A lysine in a loop just ahead of a helix marks this site on the divalent-cation tolerance protein CutA, from the Bacteroidota/Chlorobiota group. The binder is a nanobody, and both chains are numbered sequentially, without an antibody numbering scheme. All structures and outcomes described here are computational predictions, judged at the interface and not measured.

Target: MGTEFILVLTTIEKYLNAVQIAKVLIAEKLAACCTILQNATSFYEWQGALEDRKENVLLIKTTKVKFEALRNRIVELHTDKVPEIISVKIDDGLKEYLSWVEATTM

Starting nanobody: QVQLVESGGGLVQAGGSLRLSCAASGFTFSKTNMHWYRQAPGKEREWVAAISNDSIFIHYADSVKGRFTISRDNAKNTVYLQMNSLKPEDTAVYYCNVDLKEEERRSRSYWGQGTQVTVSS

Folding the sequences together gives this model.
């Protein structure tokens, strides 16, 4: 019956846009913490060819109840037409940290 | 078609000021975030500043914070970079940039032709 915590991942090409997303999500209490990992390279097939793109990965800590609002906000700010936005359930964590995540996103 | 045209560059002595402008057309300017980048000879292009569509979120590279001010006028489809306390290391070609959603899966980056800023000691 407790709070469900999630890690949300999204990727975006420009670092400055990643920073904007992070700051907006925190200011609007949609996330407790956003970590940006720079210099990622994504590989995928597009129209029959292998392509790649340098990107920034955002690691976003929040609660499940915030996911819909968070996702919609990222779509508004994102520059990709169909952005990668996926969530992973946090099975366990330091109790005090998770309590902080919940309190910060209320 | 998307067009970005920078202007306002030139030669200035260290400690001086310049104001760059970037006139935009071919997209809905008031709904986009705008960026300034620069590229010094022999170096990779580096970001300088960004401003959100509504001017609420503004971010600067550490090397220019406190000296440069980004702004925009949505009625004129123009983004500005006010550069004060210029240093020789600010010498570069300055570009404005926008990323737009495309028909394809990903965004596309658009760049102007750039404007040269040269700061003499």
């Amino acid at each position: 019956m407790g709070t469900e915590f999630i890690l949300v991942l999204t990727t975006i090409e420009k670092y400055l846009n990643a920073v904007q997303i992070a700051k907006v999500l925190i200011a609007e209490k949609l996330a407790a913490c956003c970590t940006i990992l720079q210099n990622a390279t994504s590989f995928y097939e597009w129209q029959g060819a292998l392509e790649d793109r340098k990107e920034n990965v955002l690691l976003i800590k929040t609660t499940k109840v915030k996911f819909e609002a968070l996702r919609n906000r990222i779509v508004e700010l994102h520059t990709d037409k169909v952005p990668e936005i996926i969530s992973v359930k946090i099975d366990d964590g330091l109790k005090e940290y998770l309590s902080w995540v919940e309190a910060t996103t209320m | 078609q998307v067009q970005l045209v920078e202007s306002g560059g030139g030669l200035v002595q260290a400690g001086g000021s310049l104001r760059l402008s970037c006139a935009a057309s071919g997209f809905t300017f008031s709904k986009t975030n705008m960026h300034w980048y620069r590229q010094a000879p022999g170096k990779e292009r580096e970001w300088v500043a960004a401003i959100s569509n509504d001017s609420i979120f503004i971010h600067y590279a550490d090397s220019v914070k406190g000296r440069f001010t980004i702004s925009r006028d949505n009625a004129k489809n123009t983004v500005y970079l006010q550069m004060n306390s210029l240093k020789p290391e600010d010498t570069a070609v300055y570009y404005c940039n926008v990323d737009l959603k495309e028909e394809e899966r990903r965004s596309r980056s658009y760049w102007g032709q750039g404007t040269q800023v040269t700061v003499s000691s």

That lysine, target K14, meets binder N97, D99 and S109. CDR1 and CDR2 lie against the target helix running from Y15 to V24, while CDR3 reaches the loop around T79 and a strand surface bearing Y44, W46 and R53. The starting design serves as the current lead until a variant outranks it.

The first variant makes two CDR3 changes, K to P at position 101 and R to K at position 106. K101 hydrogen-bonds to the backbone of target V75 and rests on T79, D80 and K81, while R106 hydrogen-bonds to target Y44 and forms a salt bridge with E51. Predicted binding is much weaker, and no reliable pose emerges. Proline may distort the loop, but the two effects cannot be separated.

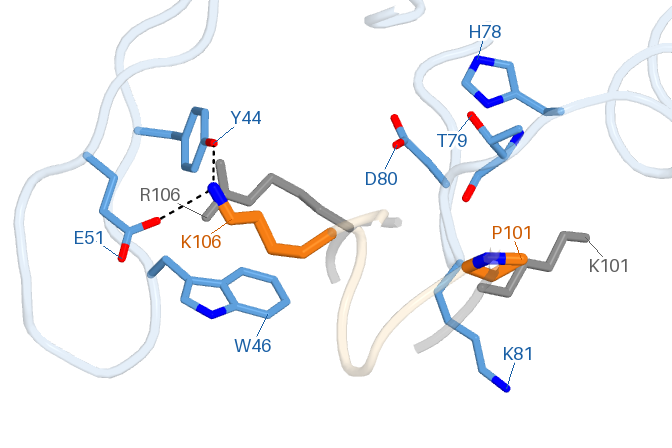
K to P at position 101 and R to K at position 106 near target Y44, E51 and T79, with old side chains gray, new ones orange and target residues blue. Throughout, dashed lines are the polar contacts of just the one model drawn; only those that persist from model to model count as bonds in the text.

Position 101 next changes alone, from K to Y, replacing the side chain that reaches target V75. This variant ranks far worse and cannot be placed with confidence. A rigid ring probably cannot follow lysine's path along the target loop to that backbone hydrogen bond.

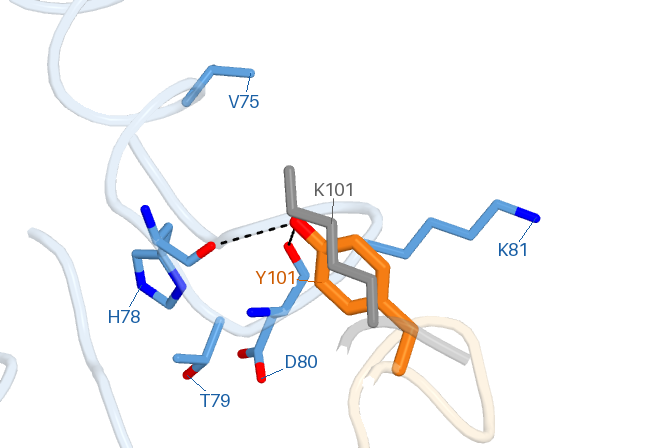
K to Y at position 101, with target V75 and H78 through K81.

R to T at position 106 replaces the arginine that lies on target Y44 and R53 and pairs with E51. The change is expected to reduce affinity, and the pose becomes uncertain. Threonine is likely too short to cover this surface.

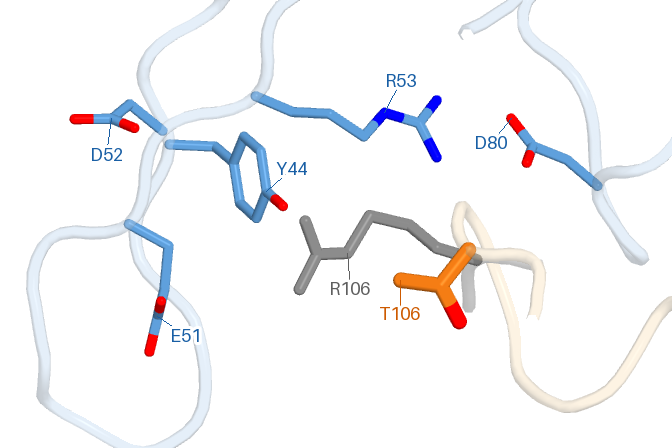
R to T at position 106, with target Y44, E51 and R53.

In CDR2, H to V at position 59 replaces a histidine that contacts only target V19. Predicted affinity is much higher, and the variant becomes the current lead. Valine packs against target Y15, L16 and V19, suggesting that a compact, nonpolar side chain fits this hydrophobic helix face better than a polar ring.

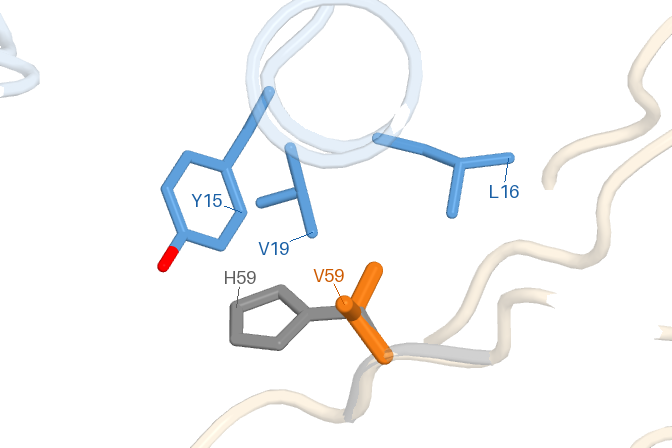
H to V at position 59, with the old binder overlaid on the new pose beside target Y15, L16 and V19.

N to Y at position 97 alters the CDR3 residue that hydrogen-bonds to target K14. The result is a far poorer predicted binder with no dependable pose. Tyrosine may crowd the space that K14 occupies.

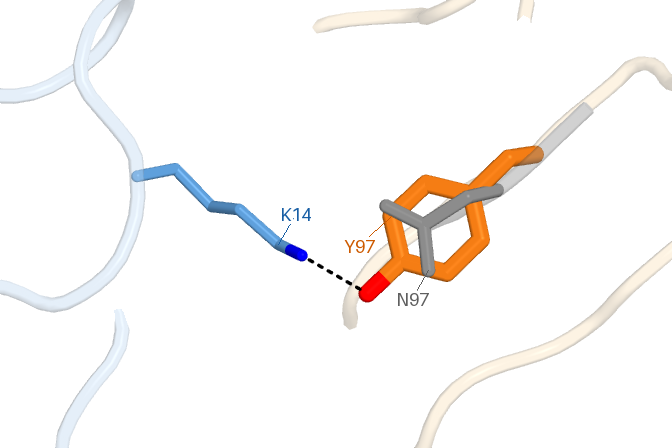
N to Y at position 97, with target K14.

The CDR2 change N to S at position 53 shortens a residue that only grazes target Q20. Predicted binding is essentially unchanged, so the current lead stays. Serine makes no lasting contact and binder D99 loses its packing on target T79, apparently at little cost.

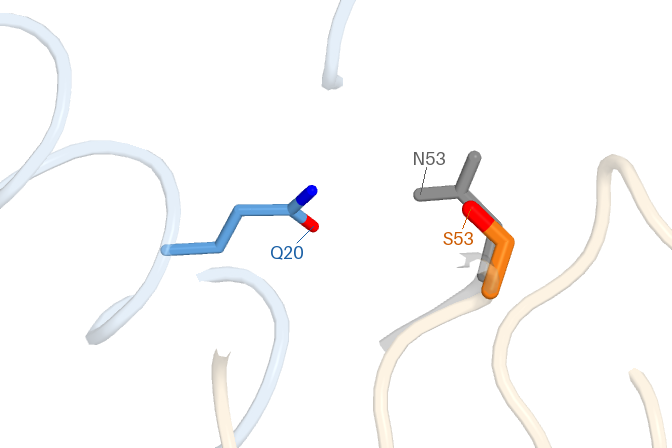
N to S at position 53, with target Q20.

Another variant pairs N to K at position 33, in CDR1, with V to F at position 59. N33 rests on target L16 and hydrogen-bonds to N17 and Q20, while V59 covers target Y15, L16 and V19. It ranks far worse, with no trustworthy pose. Both replacements are larger, and either could obstruct the close approach to the helix.

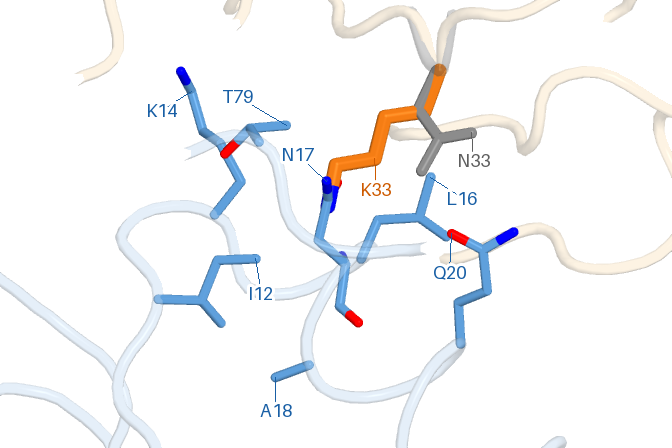
N to K at position 33, overlaid on the earlier pose beside target K14, L16, N17 and Q20.

F to Y at position 57 is combined with V to H at position 59. F57 lies across target Q20, K23 and V24, further along the helix from V59. Predicted affinity is lower. Tyrosine keeps the same partners, but histidine misses target Y15. Binder Y37 also loses target K14, and K101 loses a hydrogen bond to the backbone of target H78. The earlier result at position 59 makes histidine the likelier cause.

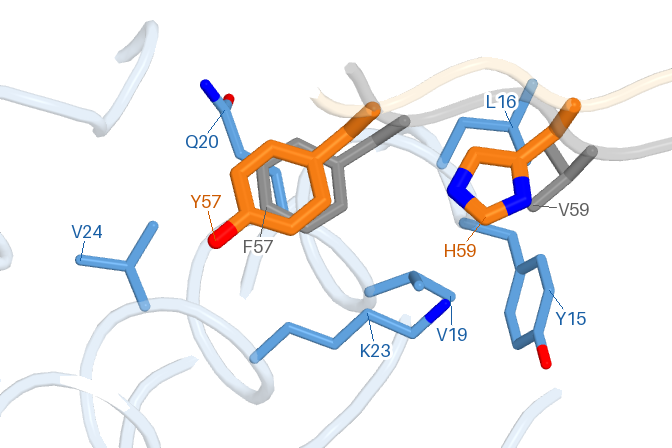
F to Y at position 57 and V to H at position 59, with target Y15, L16, V19, Q20, K23 and V24.

Two more CDR2 changes come together, S to N at position 52 and I to T at position 58. Both original residues skim target L16, and S52 also brushes Q20. The pair is expected to reduce affinity sharply. N52 stays marginal and T58 makes no stable contact, while binder Y37 loses target K14 and S107 loses its backbone hydrogen bond to target D80. These distant losses hint at a shifted pose, attributable to neither change alone.

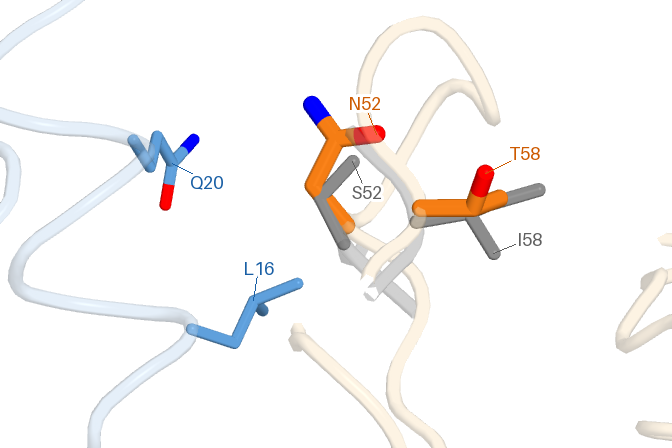
S to N at position 52 and I to T at position 58, with target L16 and Q20.

N to R at position 53 puts a long, charged side chain in place of the asparagine at the edge of target Q20. This variant ranks worse. The arginine finds no steady partner, and the contacts do not explain the decline.

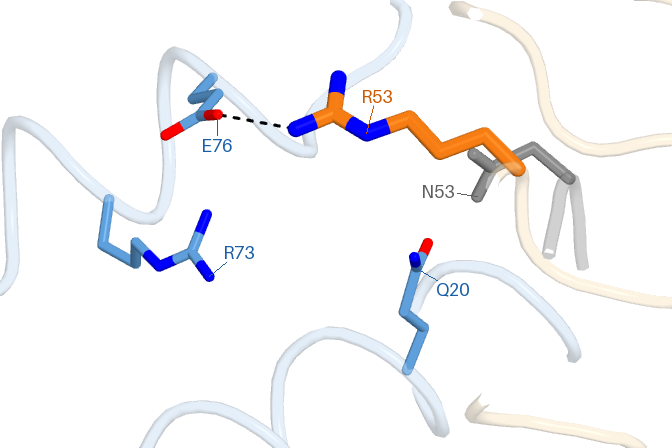
N to R at position 53, with target Q20, R73 and E76.

In CDR3, E to T at position 102 accompanies S to N at position 107. E102 has only slight contact with target K81, whereas S107 rests on target T79 and hydrogen-bonds through its backbone to D80. Predicted binding is stronger, and both changes enter the current lead. N107 keeps those contacts and adds hydrogen bonds to target E13, T79 and D80, although binder K101 loses its bond to target H78. T102 remains peripheral. The new amide network is a plausible reason, but neither change is tested alone.

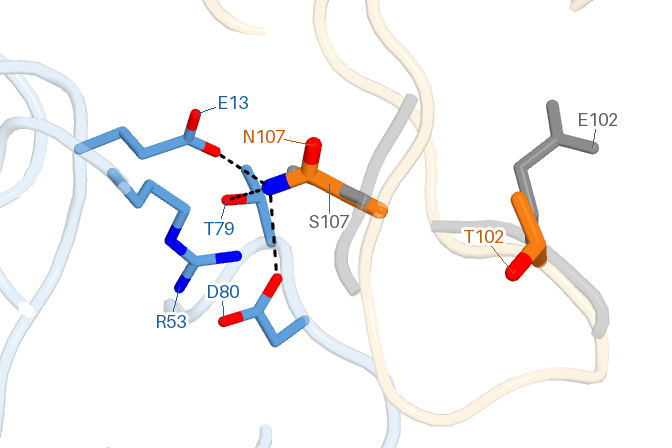
E to T at position 102 and S to N at position 107, with target E13, T79 and D80.

R to Y at position 105 replaces a residue that lies on target W46 and V82 and forms backbone-to-backbone hydrogen bonds with K81 and V82. The variant ranks about level with the current lead and is not retained. Tyrosine preserves all these contacts, and binder K101 regains target H78. Backbone pairing and bulk seem to matter more here than charge.

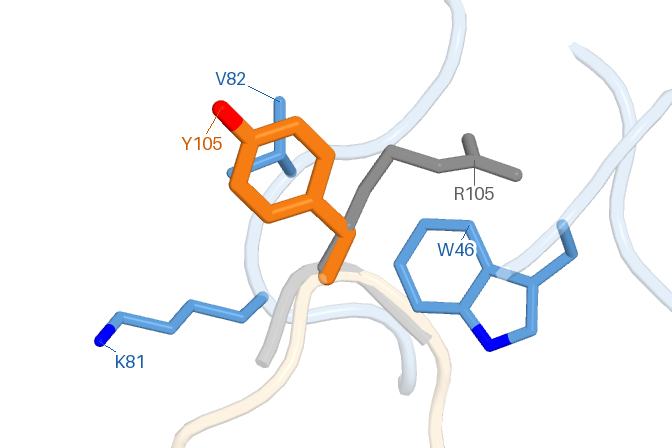
R to Y at position 105, with target W46, K81 and V82.

V to H at position 59 is then made alone, where valine in the current lead packs on target Y15 and L16. Predicted affinity is much lower. Histidine retains only Y15, which supports the inference that valine fits this nonpolar patch more closely.

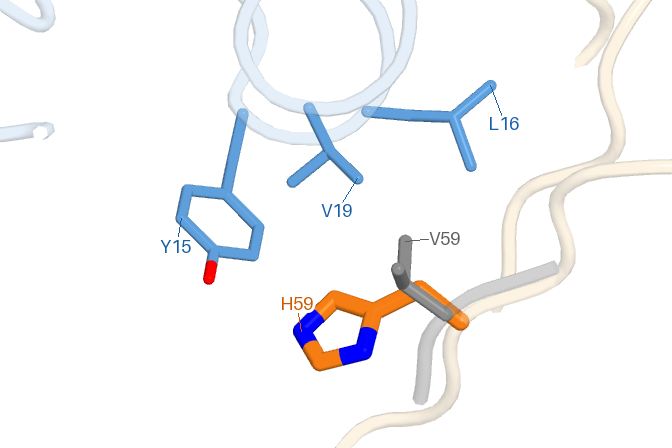
V to H at position 59, with target Y15, L16 and V19.

N to K at position 97 again replaces a hydrogen-bond partner of target K14. Predicted binding is far weaker, and the model settles on no convincing pose. Like tyrosine, lysine is probably too large here, and it also brings a positive charge next to that of K14.

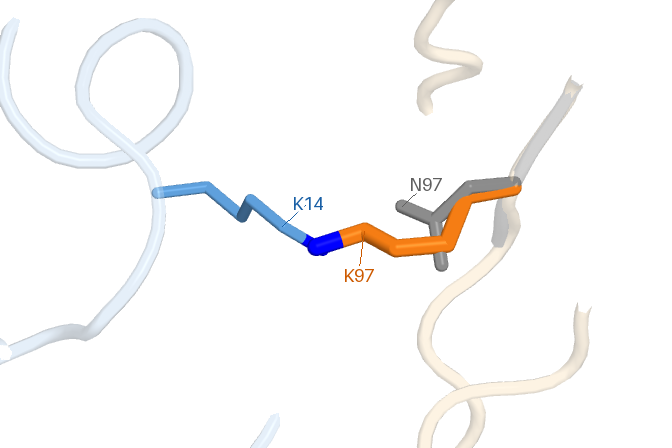
N to K at position 97, overlaid on the earlier pose beside target K14.

The next variant combines I to M at position 58, on the fringe of target L16, with R to Q at position 105, against target W46, K81 and V82. It is a poorer predicted binder. Q105 keeps the packing and backbone bonds, while M58 has no steady contact. Binder K101 and E104 gain hydrogen bonds to target H78 and Q47, but H35 and F57 lose their packing on target L16 and V24. Looser contact with the helix may be responsible, though the changes remain confounded.

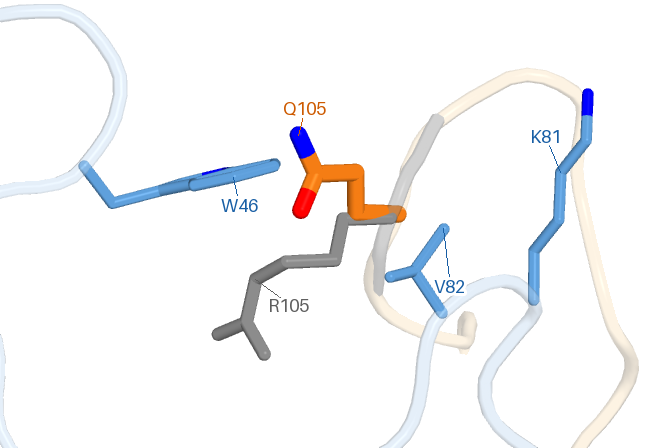
R to Q at position 105, with target W46, K81 and V82.

E to Y at position 104 replaces a CDR3 residue that lightly touches target W46, Q47 and K81. This is expected to reduce affinity greatly. Tyrosine packs on target W46 and V82, and binder K101 regains target H78. However, binder N33 loses its hydrogen bond to target N17, H35 leaves target L16, and R105 loses its backbone bond to target K81. The ring appears to gain local packing by displacing other parts of the interface.

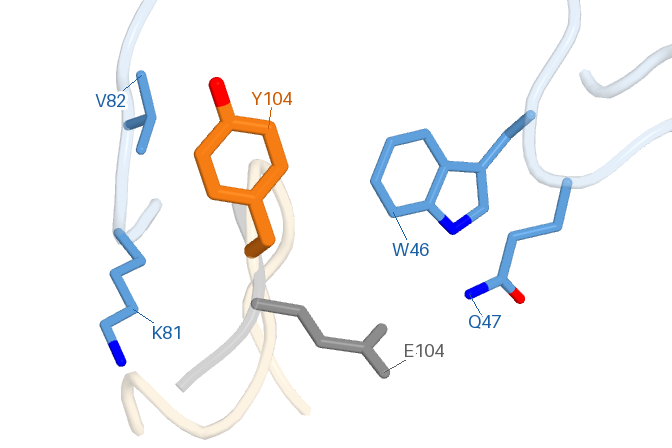
E to Y at position 104, with target W46, Q47, K81 and V82.

N to S at position 33 shortens the side chain that rests on target L16 and hydrogen-bonds to N17 and Q20. The variant ranks far worse. Serine only brushes L16 and N17. Binder D99 loses its packing on target K14 and T79, and K101 bonds to the backbone of target H78 instead of V75. Asparagine's length and amide group likely help to position the whole binder.

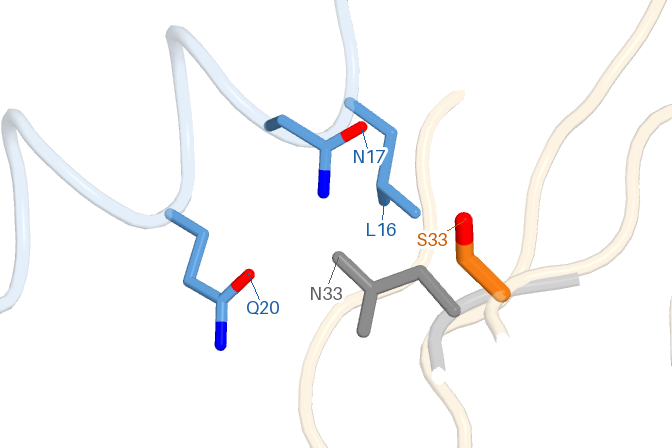
N to S at position 33, with target L16, N17 and Q20.

I to P at position 58 alters a residue with minimal contact to target L16. Predicted affinity falls steeply, and no reliable pose is found. Proline may deform the backbone between binder F57 and V59, both of which engage the helix.

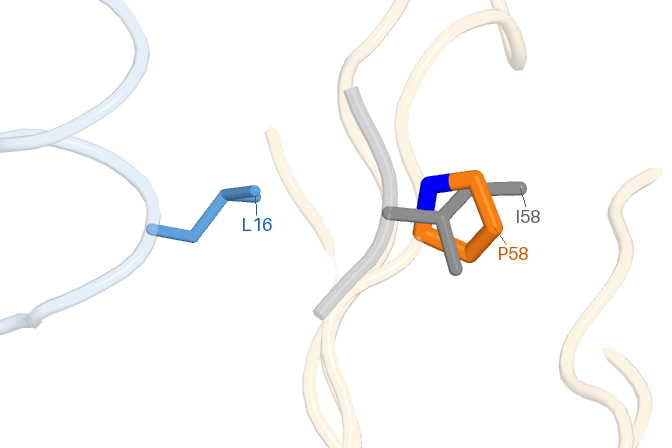
I to P at position 58, overlaid on the earlier pose beside target L16.

R to F at position 106 replaces an arginine that packs on target Y44 and W46, hydrogen-bonds to Y44 and pairs with E51, but sits near the like charge of target R53. The change is expected to enhance affinity and joins the current lead. Phenylalanine packs on target Y44, W46 and R53, and binder E104 gains a hydrogen bond to target Q47. A neutral ring probably supplies the coverage that threonine lacks while removing the repulsion, outweighing the lost salt bridge.

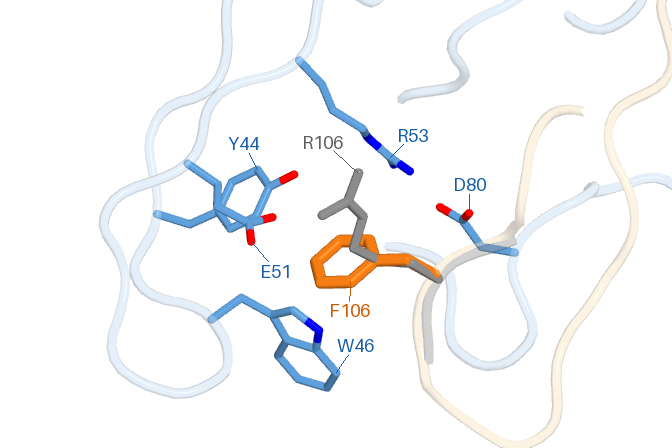
R to F at position 106, with target Y44, W46, E51 and R53.

This variant is the best overall. It carries V59, T102, F106 and N107, ranks far better than the starting design and has a confidently predicted interface.

Final nanobody: QVQLVESGGGLVQAGGSLRLSCAASGFTFSKTNMHWYRQAPGKEREWVAAISNDSIFIVYADSVKGRFTISRDNAKNTVYLQMNSLKPEDTAVYYCNVDLKTEERFNRSYWGQGTQVTVSS

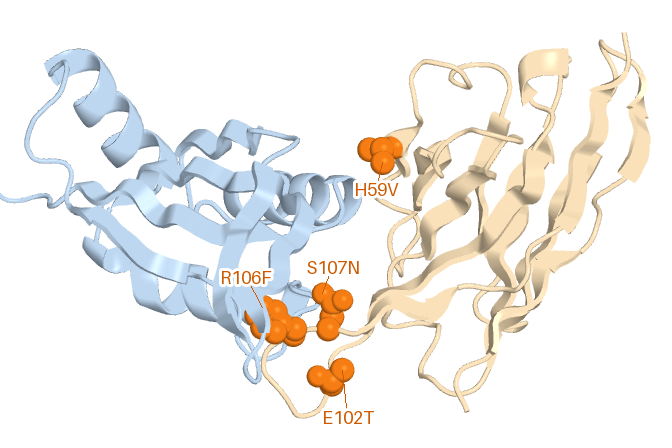
The final complex, with the target pale blue, the binder pale orange and side chains that differ from the start as orange spheres.

Against the target helix, the predictions favor a compact hydrophobic residue such as valine at binder position 59 for Y15, L16 and V19, a ring at 57 for Q20, K23 and V24, and asparagine at 33 for N17 and Q20. Around target K14, they favor the small, neutral N97 alongside the salt bridge from D99. Along the target loop, the preferred arrangement has lysine at binder position 101, backbone pairing at 105 with either arginine or tyrosine, and probably asparagine at 107. Target Y44, W46 and R53 are best matched by an uncharged aromatic residue at binder position 106.

On the binder, the predictions disfavor histidine at 59, serine at 33, large residues at 97, tyrosine at 101 or 104, threonine at 106, arginine at 53 and proline at 58. Added local contact is not favored when it comes at the expense of hydrogen bonds and packing elsewhere on the site.